A tryptophan on a loop, next to a histidine, a glycine and a proline, is the most distinctive residue of this site on a Nudix hydrolase domain-containing protein from Actinomycetes. The binder is a helical minibinder of 79 residues. All structures and outcomes here are computed rather than measured, with each effect judged by comparing predicted interfaces.

Target sequence: MRPTPDDPDAWYAYLAEGNAKQARKRVAADLLLRDSAGRVLLVRPTYKPGWDLPGGMAEDNEPPEGAVVRELAEELGLAVALHGLLVVDWVAPHGPWDDQLAFIFDGGILDRDDLHPVDGELAEARFIVVDEALGLVRERMRKRLAAALRAQHEGRTAYLHDGTALW

Starting binder: SDEEDEDLFEDFLDNFYNQLDYFAKKKTPPELQLEALEEIADEVKASGLSPEKKAELLTMIYEVMAKTEEKLEAEKAAQ

Modelled complex:
């Protein structure tokens, strides 16, 4: 027999058990940060080949916009202001990795020539011309970055199904 | 087909990169990283990927394994 709200402690436990059984999704949050020349900030990790947008995975009960702000502070010592949401991408499961929601937030324009990685996880951070940046990131990020650039230009948010806009 | 080969390659590469991200975030001990990387390499070898794509992935995986082995040896020497 299920408890009722008239027994607050039992009711809380009942709801908490139900919540713990609900499906969950991983959340990633990345940043589109540009300079006044229109270049895109990319980072190069020390532990894998290639370039990525700055950002990372959200922690438990962490909002996606909080995760991206935290990651920029941790990786680059950079306090960022968010100007909007550009992309939400549902990323299909692959290998041992369940599906994910990936966010790209608009970081606006920042002119800095002194960005340096502040931890051991990044080797480099650099503003890169858009066409080159699109060639440097992996295909899934390339689709997402291209959509984020269009979304910024059009002044709207894009929803993607595994990198592809449905509408 | 070439399209199916490319899709499979991207899936392996994404898995490989996601594991490297996970190791960095969790500070996974080098010995456990090596075990996981050997598993990925074995899966690539057994896959239906073209020989060219297998060689490309295995080169990348083995380069990371070599760096991880250097870390493991350095840690042992420092004890």
């Amino acid at each position: 027999m299920r408890p009722t709200p008239d027994d607050p402690d039992a009711w809380y436990a009942y709801l908490a058990e139900g919540n713990a059984k609900q499906a969950r999704k991983r959340v990633a949050a990345d940043l589109l940060l540009r300079d006044s020349a229109g270049r895109v900030l990319l980072v190069r990790p020390t532990y894998k080949p290639g370039w990525d947008l700055p950002g990372g995975m959200a922690e438990d009960n962490e909002p996606p916009e909080g995760a991206v702000v935290r990651e920029l502070a941790e990786e680059l010592g950079l306090a960022v202001a968010l100007h909007g949401l550009l992309v939400v991408d549902w990323v299909a499961p692959h290998g041992p990795w369940d599906d994910q929601l990936a966010f790209i937030f608009d970081g606006g324009i920042l002119d800095r020539d002194d960005l340096h990685p502040v931890d051991g996880e990044l080797a480099e951070a650099r503003f890169i011309v858009v066409d080159e940046a699109l060639g440097l990131v992996r295909e899934r990020m390339r689709k997402r970055l291209a959509a984020a650039l269009r979304a910024q230009h059009e002044g709207r948010t894009a929803y993607l199904h595994d990198g592809t806009a449905l509408w | 087909s070439d399209e199916e080969d490319e899709d499979l390659f991207e899936d392996f590469l994404d898995n490989f990169y996601n594991q490297l991200d996970y190791f960095a975030k969790k500070k996974t001990p080098p010995e456990l990283q090596l075990e996981a990387l050997e598993e990925i390499a074995d899966e690539v070898k057994a896959s239906g990927l073209s020989p060219e794509k297998k060689a490309e992935l295995l080169t990348m995986i083995y380069e990371v394994m070599a760096k991880t082995e250097e870390k493991l040896e350095a840690e042992k020497a420092a004890q």

Each round mutates the running best, which is initially the starting binder. Mutated positions always belong to the binder and lie in its first helix unless noted.

## Round 1: E10N and D14E

Q: The binder's E10 sits near a like charge, the target's E139, while its D14 forms salt bridges with the target's R138 and R140. What do E10N and D14E do together?

A: The modelled interaction gets weaker, and the pair is dropped. The variant cannot be placed reliably, so its contacts are unknown. Removing one acid or lengthening the other may upset the fit to the arginines, but neither mutation can be singled out.

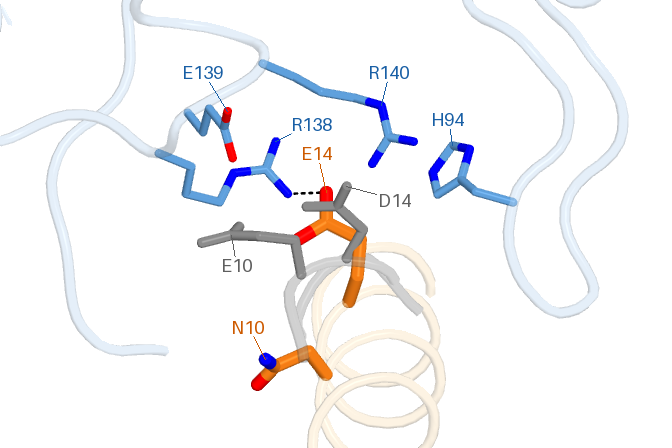
E10N and D14E near the target's H94, R138, E139 and R140, with old side chains in gray, new ones in orange and target residues in blue. The close-ups each come from a single predicted structure, whose polar contacts are dashed; the discussion ignores those that don't recur across predictions.

## Round 2: D14N

Q: Besides its salt bridges, the binder's D14 rests against the target's R140. What happens with D14N alone?

A: Predicted binding weakens sharply, and the starting binder stays. No dependable pose emerges. Asparagine keeps roughly the shape of aspartate but lacks its charge, which suggests that attraction to the arginines helps hold the helix in place.

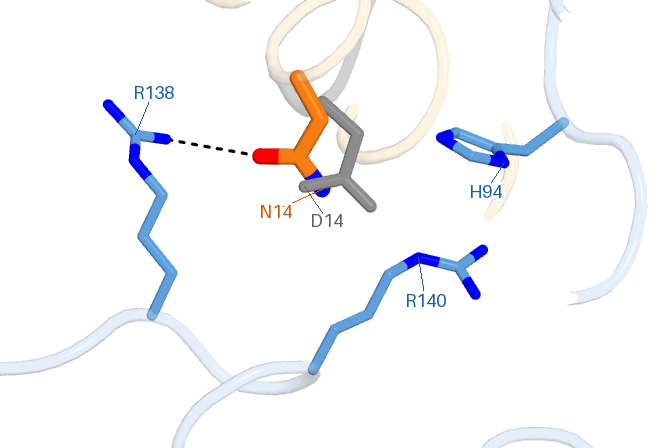
D14N with the target's H94, R138 and R140.

## Round 3: Y17D

Q: The binder's Y17 lies against the target's K48, P49 and R138. How does Y17D fare?

A: It is predicted to strengthen binding and becomes the running best. D17 forms a salt bridge with the target's R138, and the binder's F16 settles against P49. A small polar group probably suits this spot between basic residues better than a bulky ring. The gain comes even though the binder's D14 loses its bridge to R138, N15 its contact with P96 and N18 its hydrogen bond to H94.

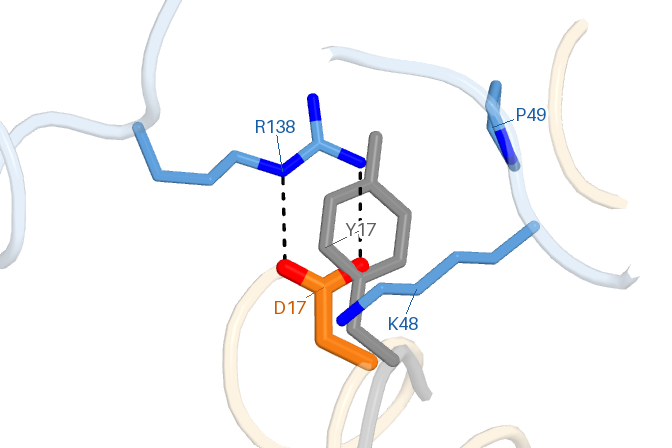
Y17D with the target's K48, P49 and R138.

## Round 4: N18M and L20Y

Q: The binder's N18 touches the target's W97, and its L20 touches K48. What follows from N18M with L20Y?

A: The modelled interaction becomes much weaker, so neither is kept. With no trustworthy pose, the cause is uncertain. Both side chains grow and could crowd the interface, and position 18 also loses its polar amide.

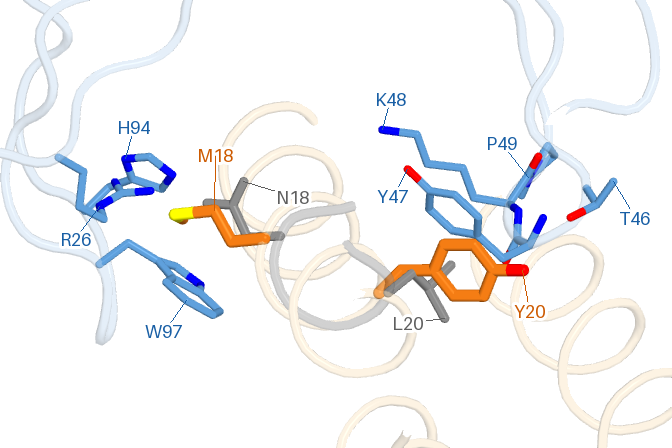
N18M and L20Y, laid onto the earlier design's pose, with the target's R26, Y47, K48, H94 and W97.

## Round 5: N15Y and Q19S

Q: The binder's N15 and Q19 both lie against the target's W97, and N15 also hydrogen-bonds to it. What is the effect of N15Y with Q19S?

A: Predicted binding strengthens, and both mutations join Y17D in the running best. Y15 lies along the target's H94, G95 and P96, while S19 now supplies a hydrogen bond to W97. Elsewhere, the binder's D11 gains a salt bridge with R140, and N18 touches and hydrogen-bonds to H94. A flat ring on the loop and a small polar neighbor plausibly complement each other, though this round cannot divide the credit.

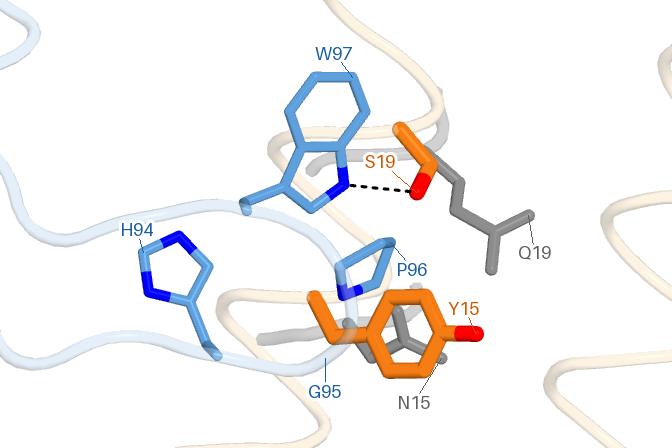
N15Y and Q19S with the target's H94, G95, P96 and W97.

## Round 6: S19A

Q: The binder's S19 hydrogen-bonds to the target's W97. What does S19A, which removes only the hydroxyl, do?

A: The modelled interaction weakens greatly, and serine stays. A19 hardly reaches W97. The binder's Y15 picks up a backbone hydrogen bond with W97, but N18 no longer packs against H94, nor D21 against Y47. The serine's bond likely helps seat the helix well beyond its own position.

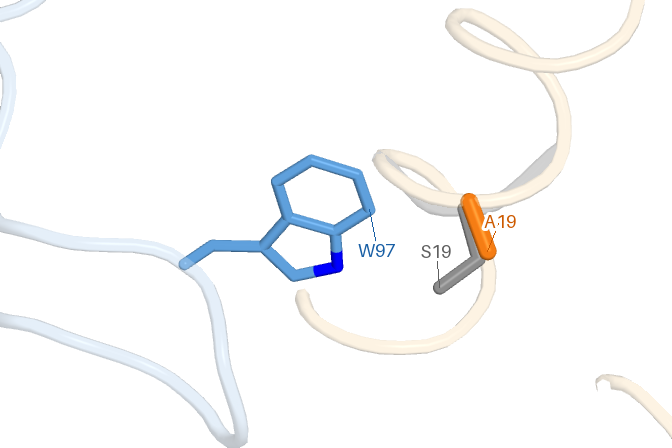
S19A with the target's W97.

## Round 7: N18S and S19K

Q: The binder's N18 now hydrogen-bonds to the target's R26 and H94 and lies against H94 and W97, while S19 bonds to W97. How do N18S and S19K fare together?

A: They are predicted to weaken binding severely and are discarded. The variant's placement is too uncertain to read contacts from. Serine may be too short to reach the partners of N18, and lysine replaces the hydroxyl that seemed important in round 6. Either could be responsible.

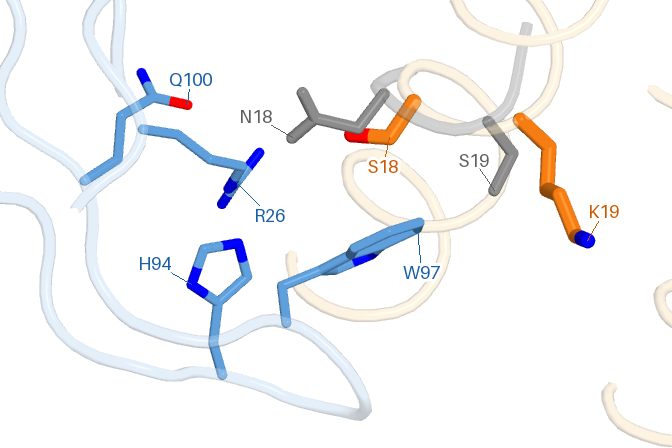
N18S and S19K with the target's R26, H94, W97 and Q100.

## Round 8: V64F

Q: V64, on the binder's third helix, only grazes the target's P49. What comes of V64F?

A: Weaker binding is predicted, so valine remains. F64 does pack against P49, and the binder's D17 switches its salt bridge from R138 to K48. The larger ring may nudge the binder out of its preferred position, but the contacts do not clearly explain the loss.

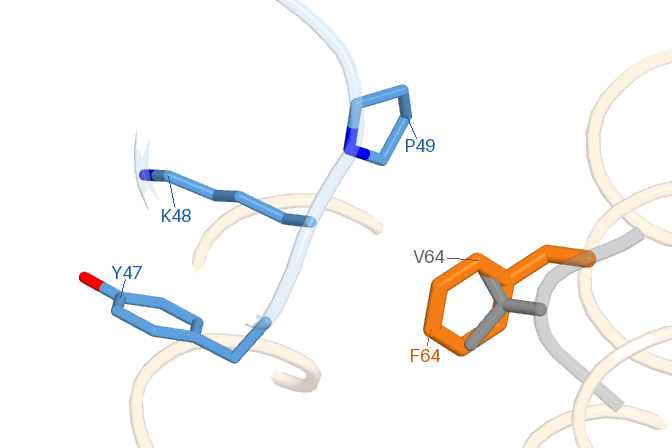
V64F with the target's Y47, K48 and P49.

## Round 9: Y22F

Q: The binder's Y22 rests on the target's W97. What does Y22F do?

A: The modelled interaction is about unchanged, and the running best keeps tyrosine. F22 rests on W97 too, so the ring appears to make this contact without help from the hydroxyl.

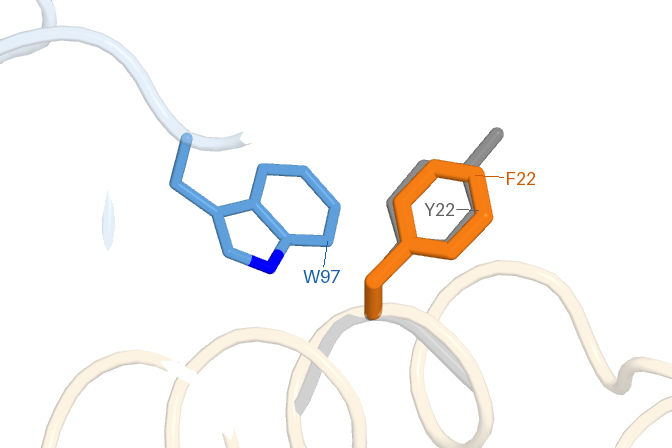
Y22F with the target's W97.

## Round 10: Y15F

Q: The binder's Y15 covers the target's H94, G95 and P96. How does the same swap, Y15F, play out here?

A: It is predicted to weaken binding and is not kept. F15 still touches G95 and P96 but trades H94 for W97. The hydroxyl may help position the ring, although the model shows no hydrogen bond from it.

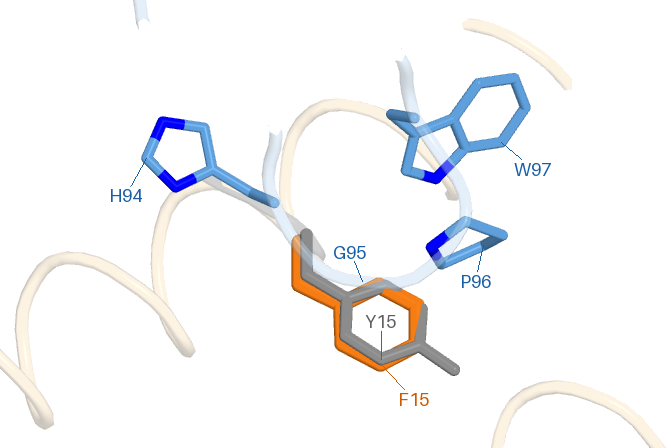
Y15F with the target's H94, G95, P96 and W97.

## Round 11: D14I

Q: In the running best, D14 touches the target's H94 and forms a salt bridge with R140. What happens with D14I?

A: The modelled interaction gets weaker, and aspartate stays. I14 lies against H94 and R140 but cannot form a salt bridge, and the binder's N18 loses its hold on H94. As in round 2, the missing charge is the likely cause, and nonpolar contact does not make up for it.

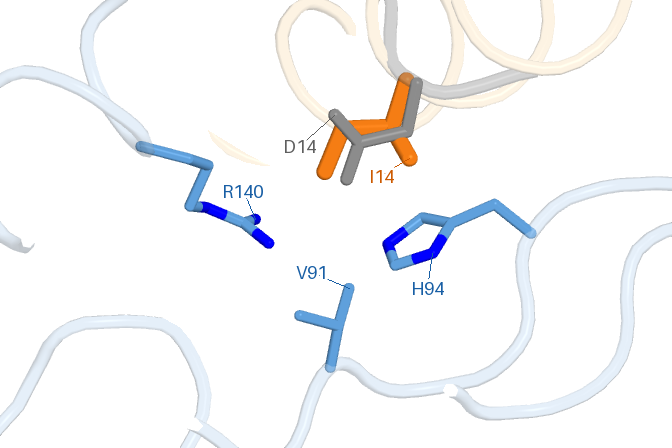
D14I with the target's V91, H94 and R140.

## Round 12: D21N

Q: The binder's D21 touches and hydrogen-bonds to the target's Y47 and forms a salt bridge with K48. What is the result of D21N?

A: Predicted binding holds about level, so the running best stands. N21 hydrogen-bonds to both Y47 and K48. The binder's D17 leaves R138 to pair with K48, coming near the target's acidic D52. These replacements may offset the lost bridge. D17 made the same switch in round 8, so the switch alone is unlikely to explain that loss.

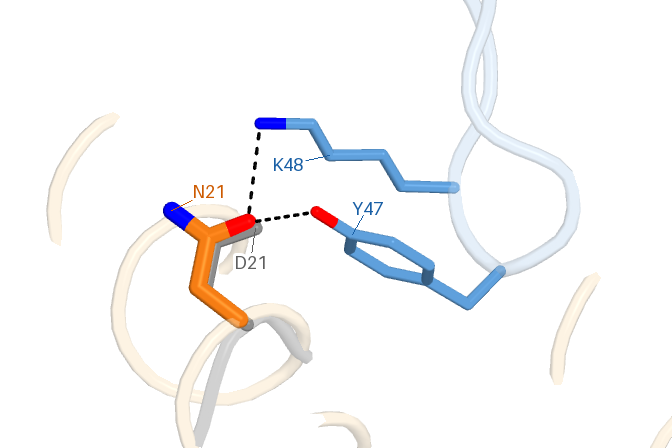
D21N with the target's Y47 and K48.

## Round 13: D17S

Q: The binder's D17 lies against the target's R138 and forms a salt bridge with it. How does D17S compare?

A: There is little change in the modelled interaction, and D17 is retained. S17 hydrogen-bonds to the target's K48 instead. Charge thus seems optional here, and the gain in round 3 may owe much to replacing the large ring with a small polar group.

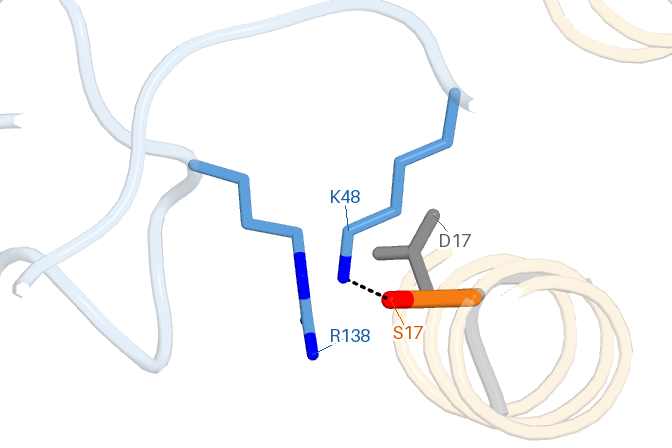
D17S with the target's K48 and R138.

## Round 14: N18D

Q: The binder's N18 hydrogen-bonds to the target's R26 and H94 while touching H94 and W97. What does N18D bring?

A: The modelled interaction gets stronger, and this variant becomes the running best. D18 keeps the contacts with H94 and W97 and turns the hydrogen bond with R26 into a salt bridge. It probably gains by adding a complementary charge with almost no change in shape.

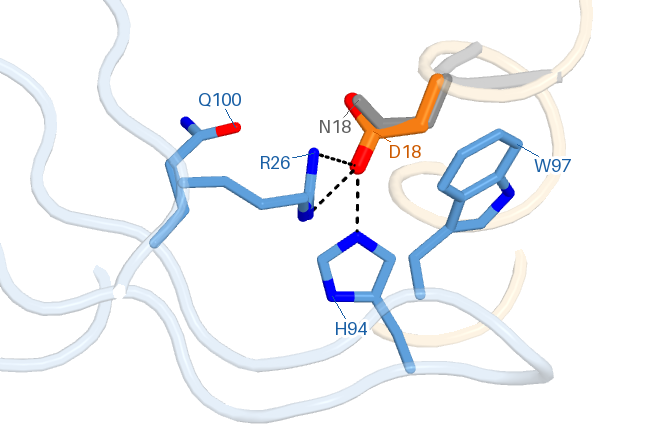
N18D with the target's R26, H94, W97 and Q100.

## Round 15: D17T

Q: With D18 in place, the binder's D17 still pairs with the target's R138. What does D17T do?

A: Binding is predicted to weaken, and the mutation is dropped. T17 makes only glancing contact with K48 and R138, and the binder's E10 loses a backbone hydrogen bond with R138. Renewed contact between the binder's F16 and P49 does not compensate, nor does easing the repulsion of its D11 and D14 from the target's D162. Threonine's branched shape may keep it from making the polar contact that aspartate and serine each find.

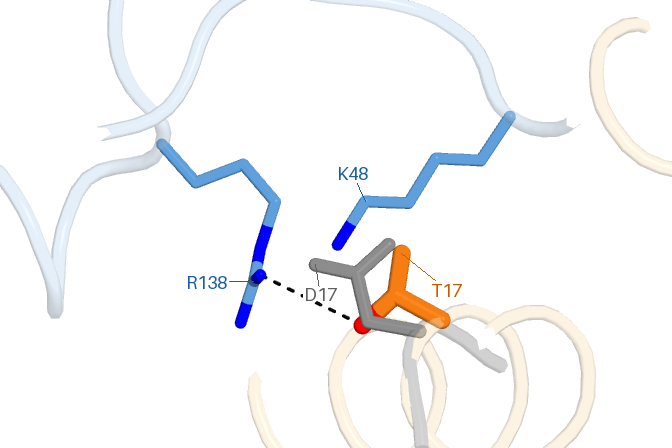
D17T with the target's K48 and R138.

## Round 16: Y15F with D18 present

Q: The binder's Y15 still lies along the target's H94, G95 and P96. How does Y15F fare in this background?

A: Again the modelled interaction weakens, and tyrosine stays. F15 keeps all those contacts and adds W97, while the binder's L13 slips off R138. Losing H94 therefore cannot account for both results, and the contacts leave the preference for tyrosine unexplained.

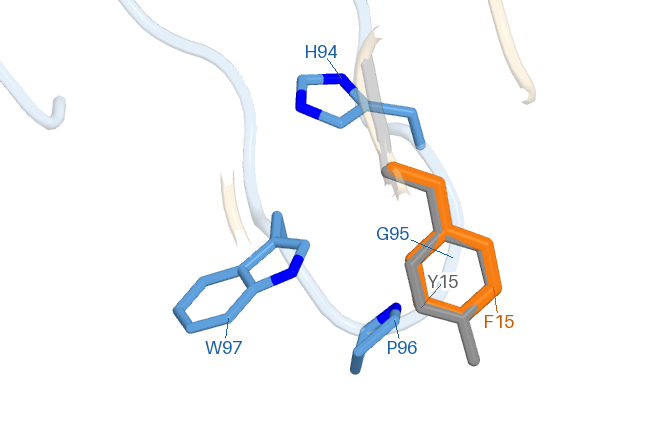
Y15F in the D18 background, with the target's H94, G95, P96 and W97.

## Round 17: Y22W

Q: The binder's Y22 continues to rest on the target's W97. What happens with Y22W?

A: Predicted binding stays much the same, and Y22 is kept. W22 also lies on W97, while the binder's D18 stops packing against H94. The position seems to accept different aromatic rings with no reward for extra size.

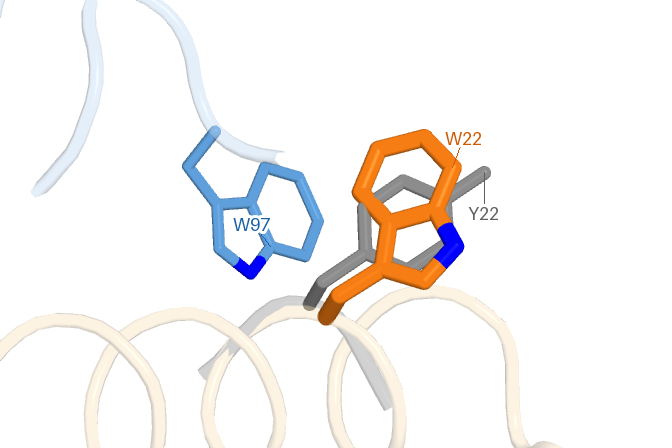
Y22W with the target's W97.

## What this target wants

The best design overall comes from round 14 and carries N15Y, Y17D, N18D and Q19S. Its interface is modelled with confidence, and it is predicted to bind far more strongly than the starting binder.

Final binder: SDEEDEDLFEDFLDYFDDSLDYFAKKKTPPELQLEALEEIADEVKASGLSPEKKAELLTMIYEVMAKTEEKLEAEKAAQ

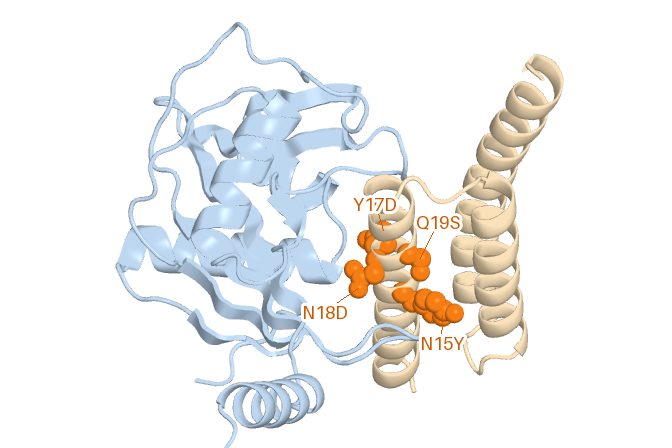
The whole final complex, with the target in pale blue, the binder in pale orange and the side chains that differ from the start as orange spheres.

The predictions favor a helix that presents acids to the target's arginines. Aspartate is preferred at binder position 14, facing R138 and R140, and at 18, facing R26 and H94. The binder's E10 and D11 add salt bridges to R138 and R140, though neither is tested alone. Position 17 does best with a small side chain that makes a polar contact, either aspartate or serine.

Along the target's loop from H94 to W97, the predictions favor tyrosine at binder position 15 and a hydrogen-bonding serine at 19, while tyrosine, phenylalanine and tryptophan serve about equally at 22. At 21, either aspartate or asparagine can engage the target's Y47 and K48.

The models argue against neutralizing position 14, removing the hydroxyl at 15 or 19, placing tyrosine or threonine at 17, and enlarging 64 to phenylalanine. They also disfavor the pairs E10N with D14E, N18M with L20Y, and N18S with S19K, whose individual effects remain unknown.